Interviewer: How does the starting minibinder sit on its target, a DUF3750 domain-containing protein?

The target sequence is: MTAEAVTVELWAARLPGPFRFAEHCWLLIRRGDQCDRWEVWQDADFGGESWGHLHRNLMAPTAGIRNHPAYFLHRWCDHEAARIAIRTDAAPDSYPWCRTYRYVPGPNSNTFVQWCLEDRYRLSWRSVGAGYARRMRKDGSKQGWGKQ

The starting design is: DKFKKAFTKFVELIIDDYADDDEDDLDEYFESKEMEKAFYKAMDYAEDDEDYDLDSLDDKLEDYAKKKGIKI

In silico complex, binder last:
């Protein structure tokens, strides 16, 4: 009936050691008091809310990586947030790579986030693996993001 | 140093791939294999000796991204 107020946030943290040029991204979906953290990690089936490499609420919403703090990148509200949230919530059933993980060339953690965002936001060059989502979507779909 | 060279090449390939936004000219197979090779070569040179000057390297990589036309 009426769409709930929902907010989606993009967050990242730098990888440890020599890979600190790179980002691991994740999404937060906020609905009222609830906040769900969605991300992909190399470890599969690590916790109770996992579908292979895909995890919901494996870590606290703004937990970083080791000594690297999480930082905020972008927020969506209203209609766009609702569309991202619906796609992200469906990821256990529709994300193609819950059981496949390769840091290079992908699919990896940033592949998942870019897949959720479609054309609404292009992840930084530091988000290694994001391009895998774009390339594979082009292979599988002629309609794209850019209906506009 | 061998690590820095291999790692720089790896990241330059990532940046090149990001800058190449042609819709149909996806040689993903070639670029992903080259990227994957460069990644593992850099990892082979990554000793447990740390304390590399990674800030200087990161600055050079940002300059490279600018040269490739990445807006930032």
């Amino acid at each position: 009936m009426t769409a709930e107020a929902v907010t989606v946030e993009l967050w990242a943290a730098r990888l440890p050691g020599p890979f600190r040029f790179a980002e691991h991204c994740w999404l937060l979906i906020r609905r009222g008091d609830q906040c769900d953290r969605w991300e992909v990690w190399q470890d599969a089936d690590f916790g109770g809310e996992s579908w292979g490499h895909l995890h919901r609420n494996l870590m606290a919403p703004t937990a970083g990586i080791r000594n690297h703090p999480a930082y905020f990148l972008h927020r969506w509200c209203d209609h766009e947030a609702a569309r991202i949230a619906i796609r992200t919530d469906a990821a256990p059933d529709s994300y193609p790579w819950c059981r496949t993980y390769r840091y290079v060339p992908g699919p990896n953690s940033n592949t998942f986030v870019q897949w959720c965002l479609e054309d609404r936001y292009r992840l930084s060059w530091r988000s290694v693996g994001a391009g895998y989502a774009r390339r594979m979507r082009k292979d599988g779909s002629k309609q794209g993001w850019g209906k506009q | 140093d061998k690590f820095k060279k291999a790692f720089t090449k790896f990241v330059e390939l990532i940046i090149d791939d990001y800058a190449d936004d042609d819709e149909d000219d996806l040689d993903e197979y070639f670029e992903s294999k080259e990227m994957e090779k460069a990644f593992y070569k850099a990892m082979d040179y990554a000793e447990d000796d740390e304390d590399y000057d990674l800030d200087s390297l990161d600055d050079k990589l940002e300059d490279y991204a600018k040269k490739k036309g990445i807006k930032i």

Designer: Every structure and outcome here is computed, not measured in a laboratory. The binder's first helix lays hydrophobic side chains across target loop residues P18, F19, F21, W125 and V128. Its second helix covers target Y103, V104 and P105. Acidic residues on all three helices and a connecting loop pair with the target's basic side chains, including R20, R122, R126 and R135.

Interviewer: Does E36K, in the binder's second helix, weaken or strengthen its grip?

Designer: It weakens the predicted grip greatly. Binder E36 lies at the edge of target R102, V104 and P105, and with lysine the binder has no reliable placement. A positive charge near R102 may be repelled, though that is an inference.

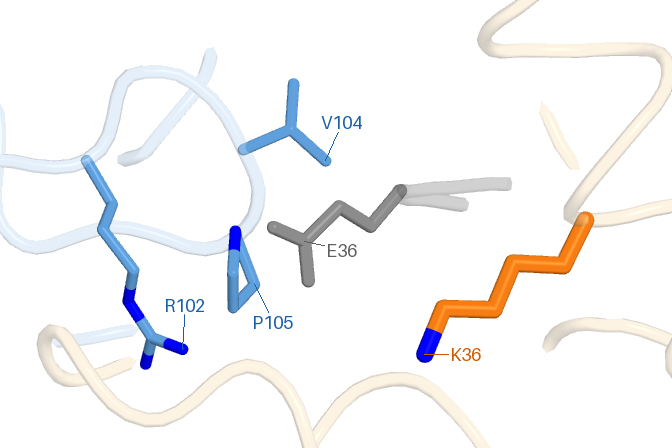
E36K laid onto the earlier pose, with the old side chain gray, the new one orange, and target R102, V104 and P105 blue. Here and below, any dashes link polar atoms that lie close in one sampled model; the text goes by what most predictions agree on, which may be fewer bonds.

Interviewer: Should I prioritize Y18I with E28D, in the first and second helices?

Designer: No, predicted binding falls. Binder Y18 rests against target R122, S124 and W125 and hydrogen-bonds to the L123 backbone, while binder E28 leans on target R135. The variant's pose is uncertain. Isoleucine lacks tyrosine's ring and hydroxyl, but either substitution could be responsible.

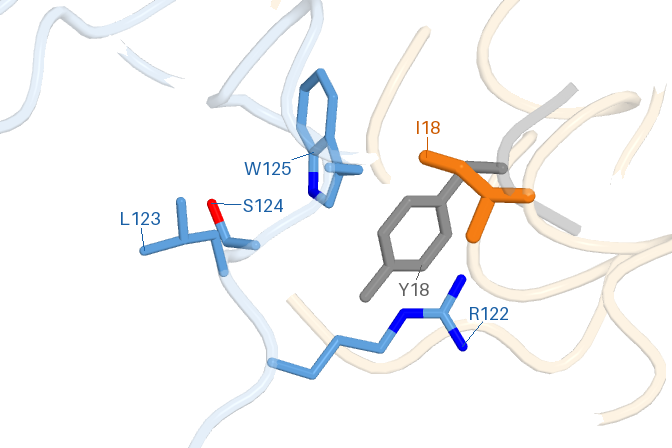
Y18I beside target R122, L123, S124 and W125.

Interviewer: Can I order D20E with A65Y without worrying about losing binding?

Designer: No, binding is expected to drop sharply. Binder D20, in a loop, has no lasting target contact, and A65, in the third helix, just grazes target W125. No dependable pose emerges. Tyrosine may crowd the tryptophan, but this pair cannot establish that.

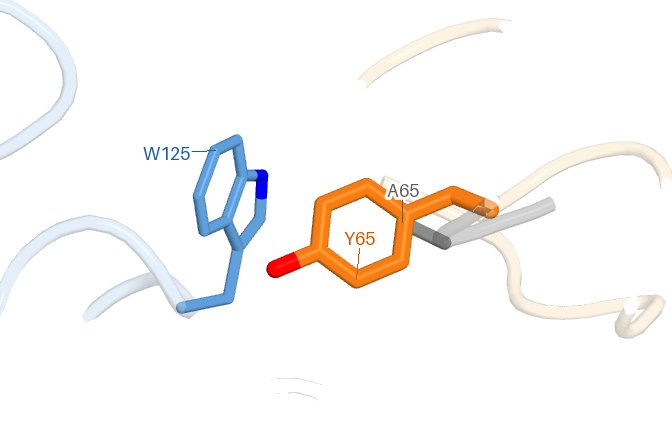
A65Y beside target W125.

Interviewer: True or false: with E28Q, the binder no longer binds as well as the incumbent, our best design so far.

Designer: False; it is predicted to bind about as well, so the starting design stays. Glutamine gives up the contact with target R135 but removes a negative charge near target D139. Those effects may cancel.

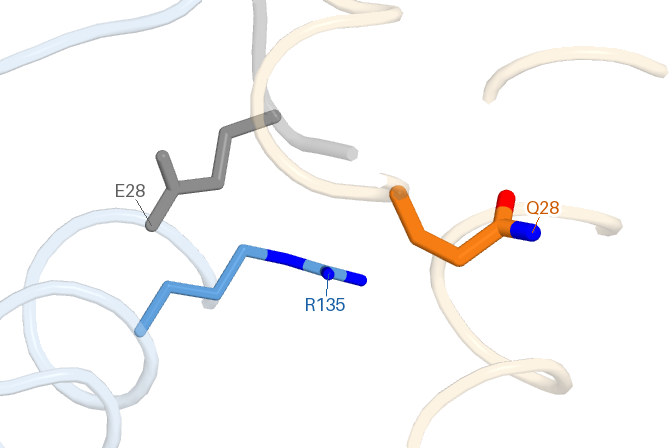
E28Q near target R135, with the old binder laid onto the new pose.

Interviewer: Does D24W, in the loop after the first helix, loosen or tighten the grip?

Designer: It loosens the modelled grip. Binder D24 forms a salt bridge with target K138, which tryptophan cannot make, and the variant cannot be placed with confidence. Either the lost charge or the added bulk could matter.

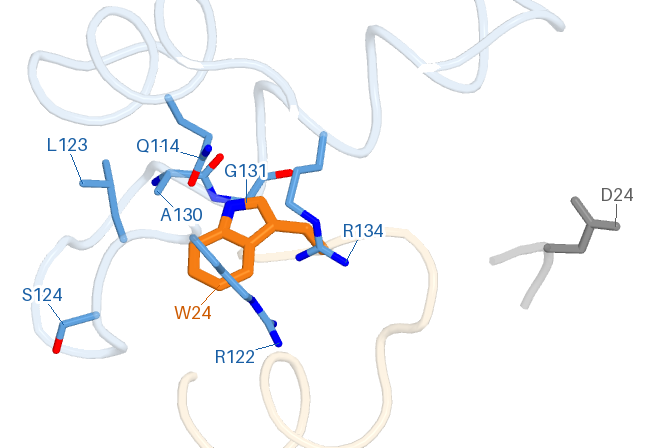
D24W laid onto the earlier pose, with target residues including R122, S124 and R134.

Interviewer: Does F3Y, early in the first helix, deserve priority?

Designer: Not particularly; predicted binding is about unchanged, and it is not kept. Tyrosine loses phenylalanine's contact with target P18, and the pose shifts. Binder A46 now meets P18 and binder D27 pairs with target R135, while binder V11 leaves target W125. Such exchanges appear to balance.

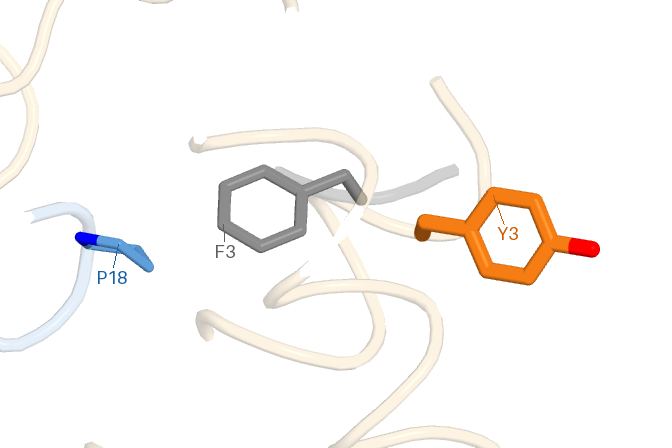
F3Y beside target P18.

Interviewer: Can I order I70L, in the binder's tail, without losing binding?

Designer: Yes, binding is predicted to improve, and this becomes the incumbent. Isoleucine only brushes target W125, whereas leucine, branching farther from the backbone, settles against the ring. The pose also shifts, with binder D58 moving its salt bridge from target R126 to R20, so the benefit may extend beyond the tail.

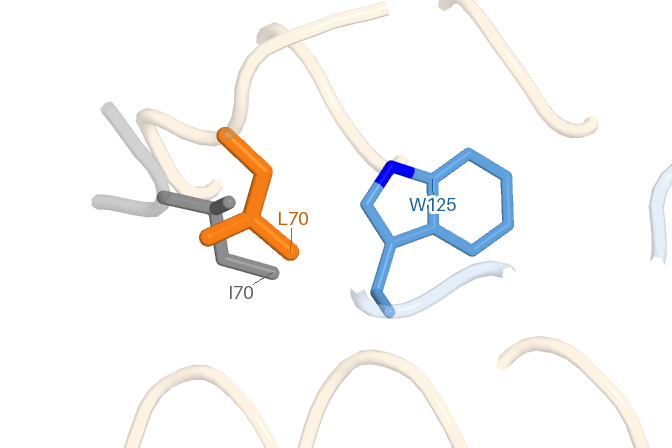
I70L beside target W125.

Interviewer: True or false: A65K with I72V binds less well than the incumbent.

Designer: True, far less well in the predictions. In the incumbent, binder A65 sits against target W125, and terminal I72 makes a backbone hydrogen bond to target R126. The variant has no trustworthy pose. Valine retains the backbone groups, so I suspect the long, charged lysine, although its effect is not isolated.

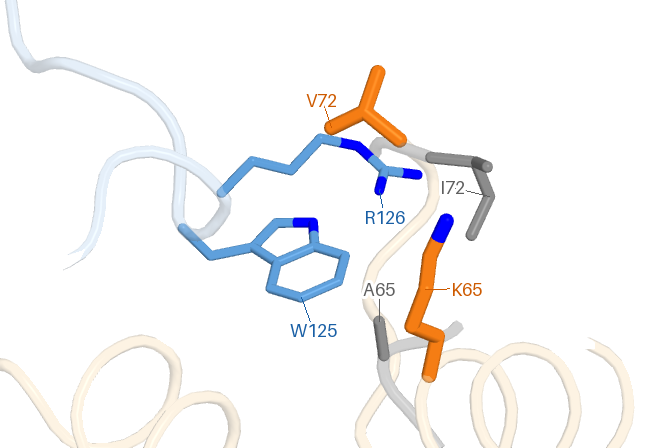
A65K and I72V with target W125 and R126.

Interviewer: Do I14L and S32L together weaken or strengthen the grip?

Designer: They strengthen the predicted grip, and both are carried forward. In the first helix, binder L14 touches target F21 and V128 just as isoleucine does. In the second, the incumbent's S32 has no steady partner, while leucine reaches target P105, Y132 and R135. Added nonpolar contact at 32 or a better fit at 14 could explain the gain.

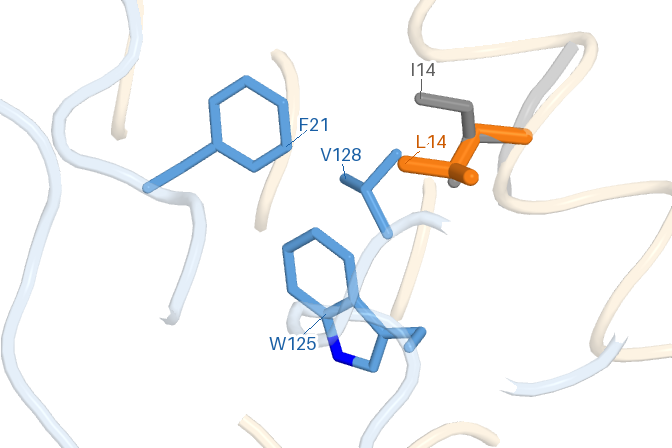
I14L among target F21, W125 and V128.

Interviewer: Should I prioritize Y18F with L61R?

Designer: No, computed binding falls steeply. Binder F18 keeps tyrosine's packing but loses the hydrogen bond to the target's L123 backbone. In the third helix, binder R61 still contacts target F21 and W125, but brings positive charge near R126. Binder I15 and A65 also lose touch with target W125. Both substitutions are plausible causes.

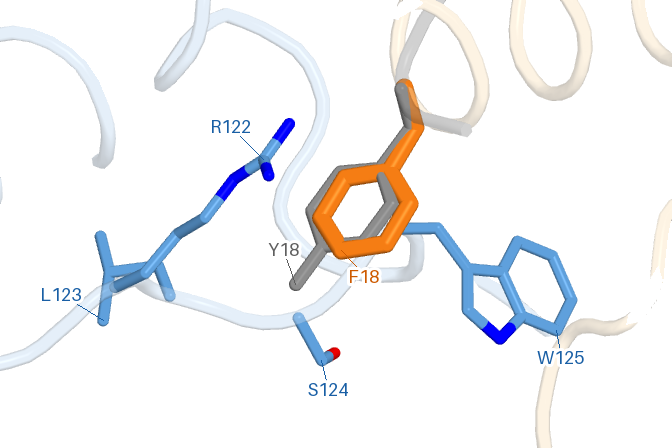
Y18F beside target R122, L123, S124 and W125.

Interviewer: Can I order F3L with I15V and count on keeping binding?

Designer: No, a large drop is predicted. Both shrink side chains in the first helix. Binder L3 no longer holds against target P18, while V15 still reaches target W125. Elsewhere, binder D21 loses its salt bridge with target R122 and binder F10 gains contact with target F21. These modest changes do not fully explain so large a loss.

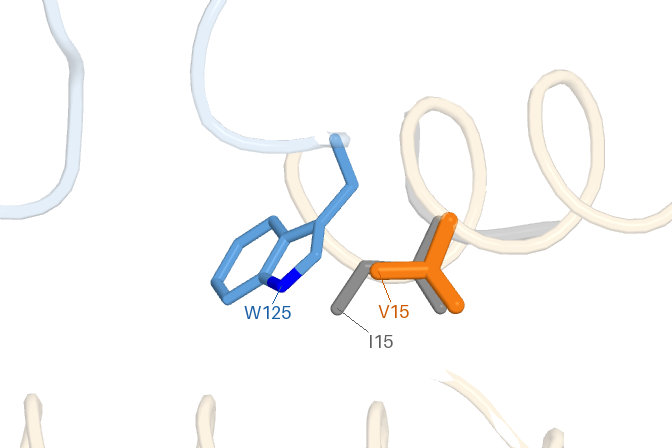
I15V beside target W125.

Interviewer: True or false: with L32S and D55H, the binder falls short of the incumbent.

Designer: True, it is predicted to bind less well. Serine gives up leucine's contacts with target P105, Y132 and R135. In the third helix, histidine replaces the salt bridge from binder D55 to target R20 with a hydrogen bond. This variant cannot separate lost packing from lost charge pairing.

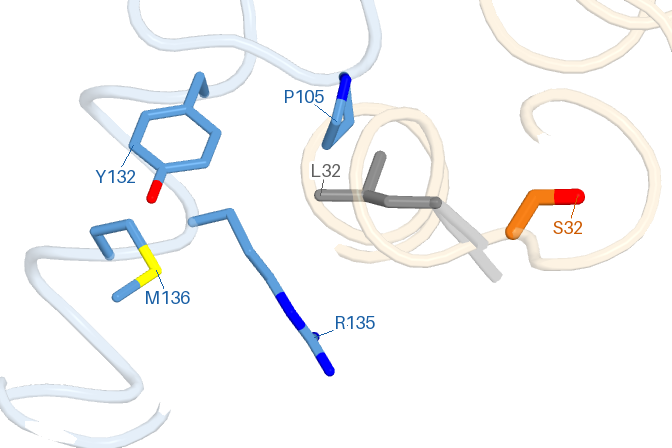
L32S near target P105, Y132, R135 and M136.

Interviewer: Does A65M alone weaken or strengthen the grip?

Designer: It weakens the computed grip greatly. Binder A65 lies against target W125, and methionine leaves no convincing pose. Along with the variants carrying tyrosine and lysine there, this suggests that there is room only for a small side chain, even when the larger one is hydrophobic.

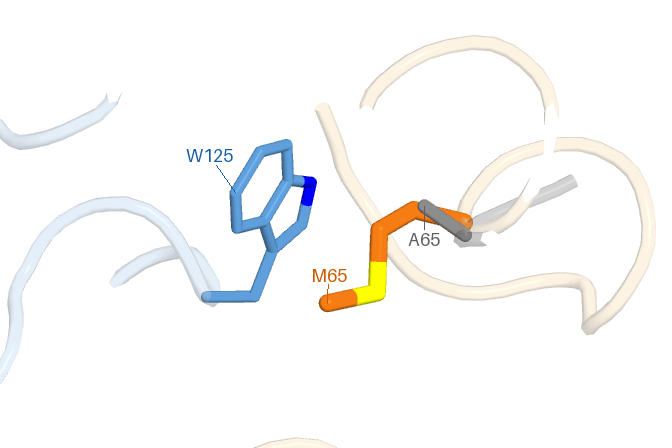
A65M beside target W125.

Interviewer: Should D20N with D27N move up my list?

Designer: There is no particular reason; predicted binding holds level, and the incumbent stays. Binder position 20 has no stable target contact either way, and position 27, in the second helix, goes from no steady contact to skimming target R135. Binder Y52 leaves target P18. The removed charges seem dispensable, probably because neither forms a lasting salt bridge with the target.

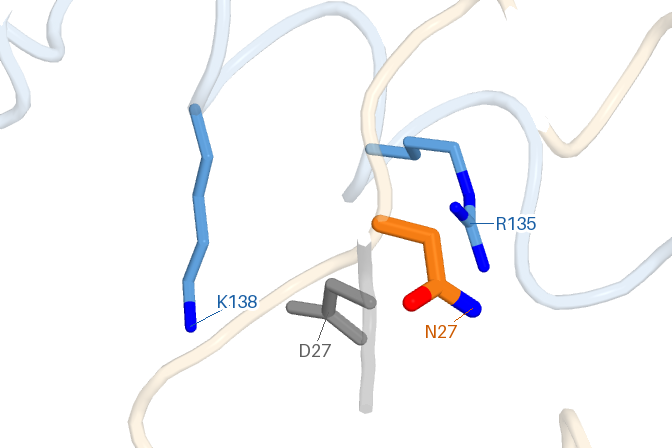
D27N near target R135 and K138.

Interviewer: Can I order L61A without worrying about losing binding?

Designer: Yes, binding is expected to improve, making this the incumbent. Alanine retains leucine's contacts with target F21 and W125. Binder F10, L57 and E62 gain contacts with target F21, P18 and W125 respectively, while binder F7 leaves target P18 and binder L54 leaves target G17. The smaller side chain may let its neighbors settle closer.

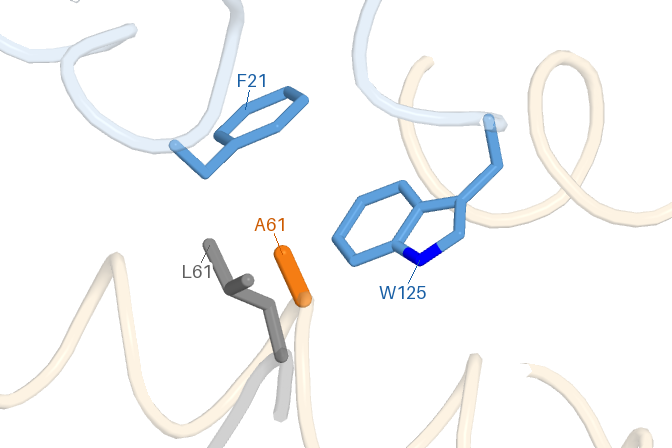
L61A beside target F21 and W125.

Interviewer: True or false: L32S alone binds less well than this incumbent.

Designer: False; predicted binding is about equal, and leucine stays. Here serine keeps the contact with target P105, though it loses R135, and binder A42 gains contact with target F19. That hints that I14L and D55H matter more in their respective pairs, but the surrounding design now differs.

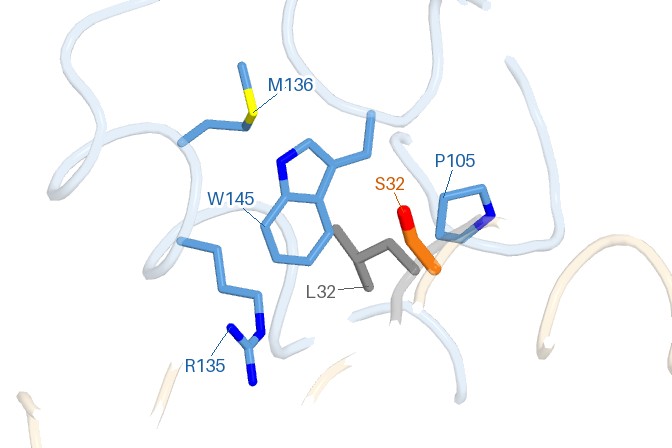
L32S near target P105, R135, M136 and W145.

Interviewer: Do Y18R and D58A loosen or tighten the grip?

Designer: They loosen the predicted grip. Binder R18 hydrogen-bonds to the target backbone and still touches W125, but loses tyrosine's packing against target R122 and S124 and sets a positive charge beside R122. In the third helix, alanine removes the salt bridge from binder D58 to target R20. Either change could suit this basic surface poorly.

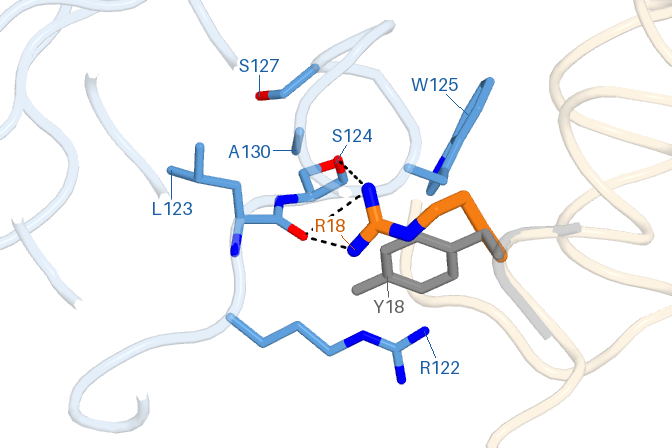
Y18R with target residues including R122, L123, S124 and W125.

Interviewer: Which design comes out best overall?

Designer: The one carrying I14L, S32L, L61A and I70L. It is predicted to bind far better than the start, with a confidently modelled interface.

Its sequence is: DKFKKAFTKFVELLIDDYADDDEDDLDEYFELKEMEKAFYKAMDYAEDDEDYDLDSLDDKAEDYAKKKGLKI

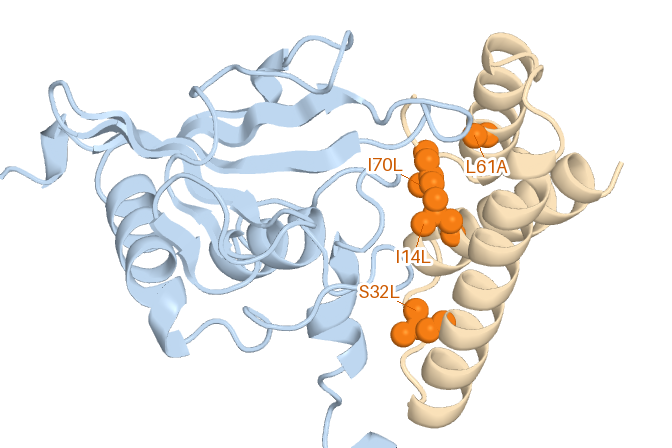
The whole final complex, with the target pale blue, the binder pale orange and the side chains that differ from the start as orange spheres.

Interviewer: What does this target want from a binder?

Designer: The predictions favor a closely fitted hydrophobic face. Binder F7, F10, V11 and L14 gather around target F21, while binder M35, F39 and M43 cover the patch formed by target F19, Y103 and V104. Around target W125, shape and size appear decisive: alanine is favored at binder positions 61 and 65, and leucine at 70. Tyrosine at binder position 18 supplies both packing and a side-chain hydrogen bond, though it is only ever replaced alongside another substitution.

Around that face, they favor acidic side chains opposite target arginines: binder E36 with R102, D55 and D58 with R20, D17 with R135, and E62 with R126. Binder positions 20, 27 and 28 tolerate neutral amides, and 32 accepts serine or leucine. The predictions argue against bulk at 65, lysine at 36 and tryptophan at 24. Less directly, they discourage arginine at 18 or 61, and shrinking binder F3 and I15 together.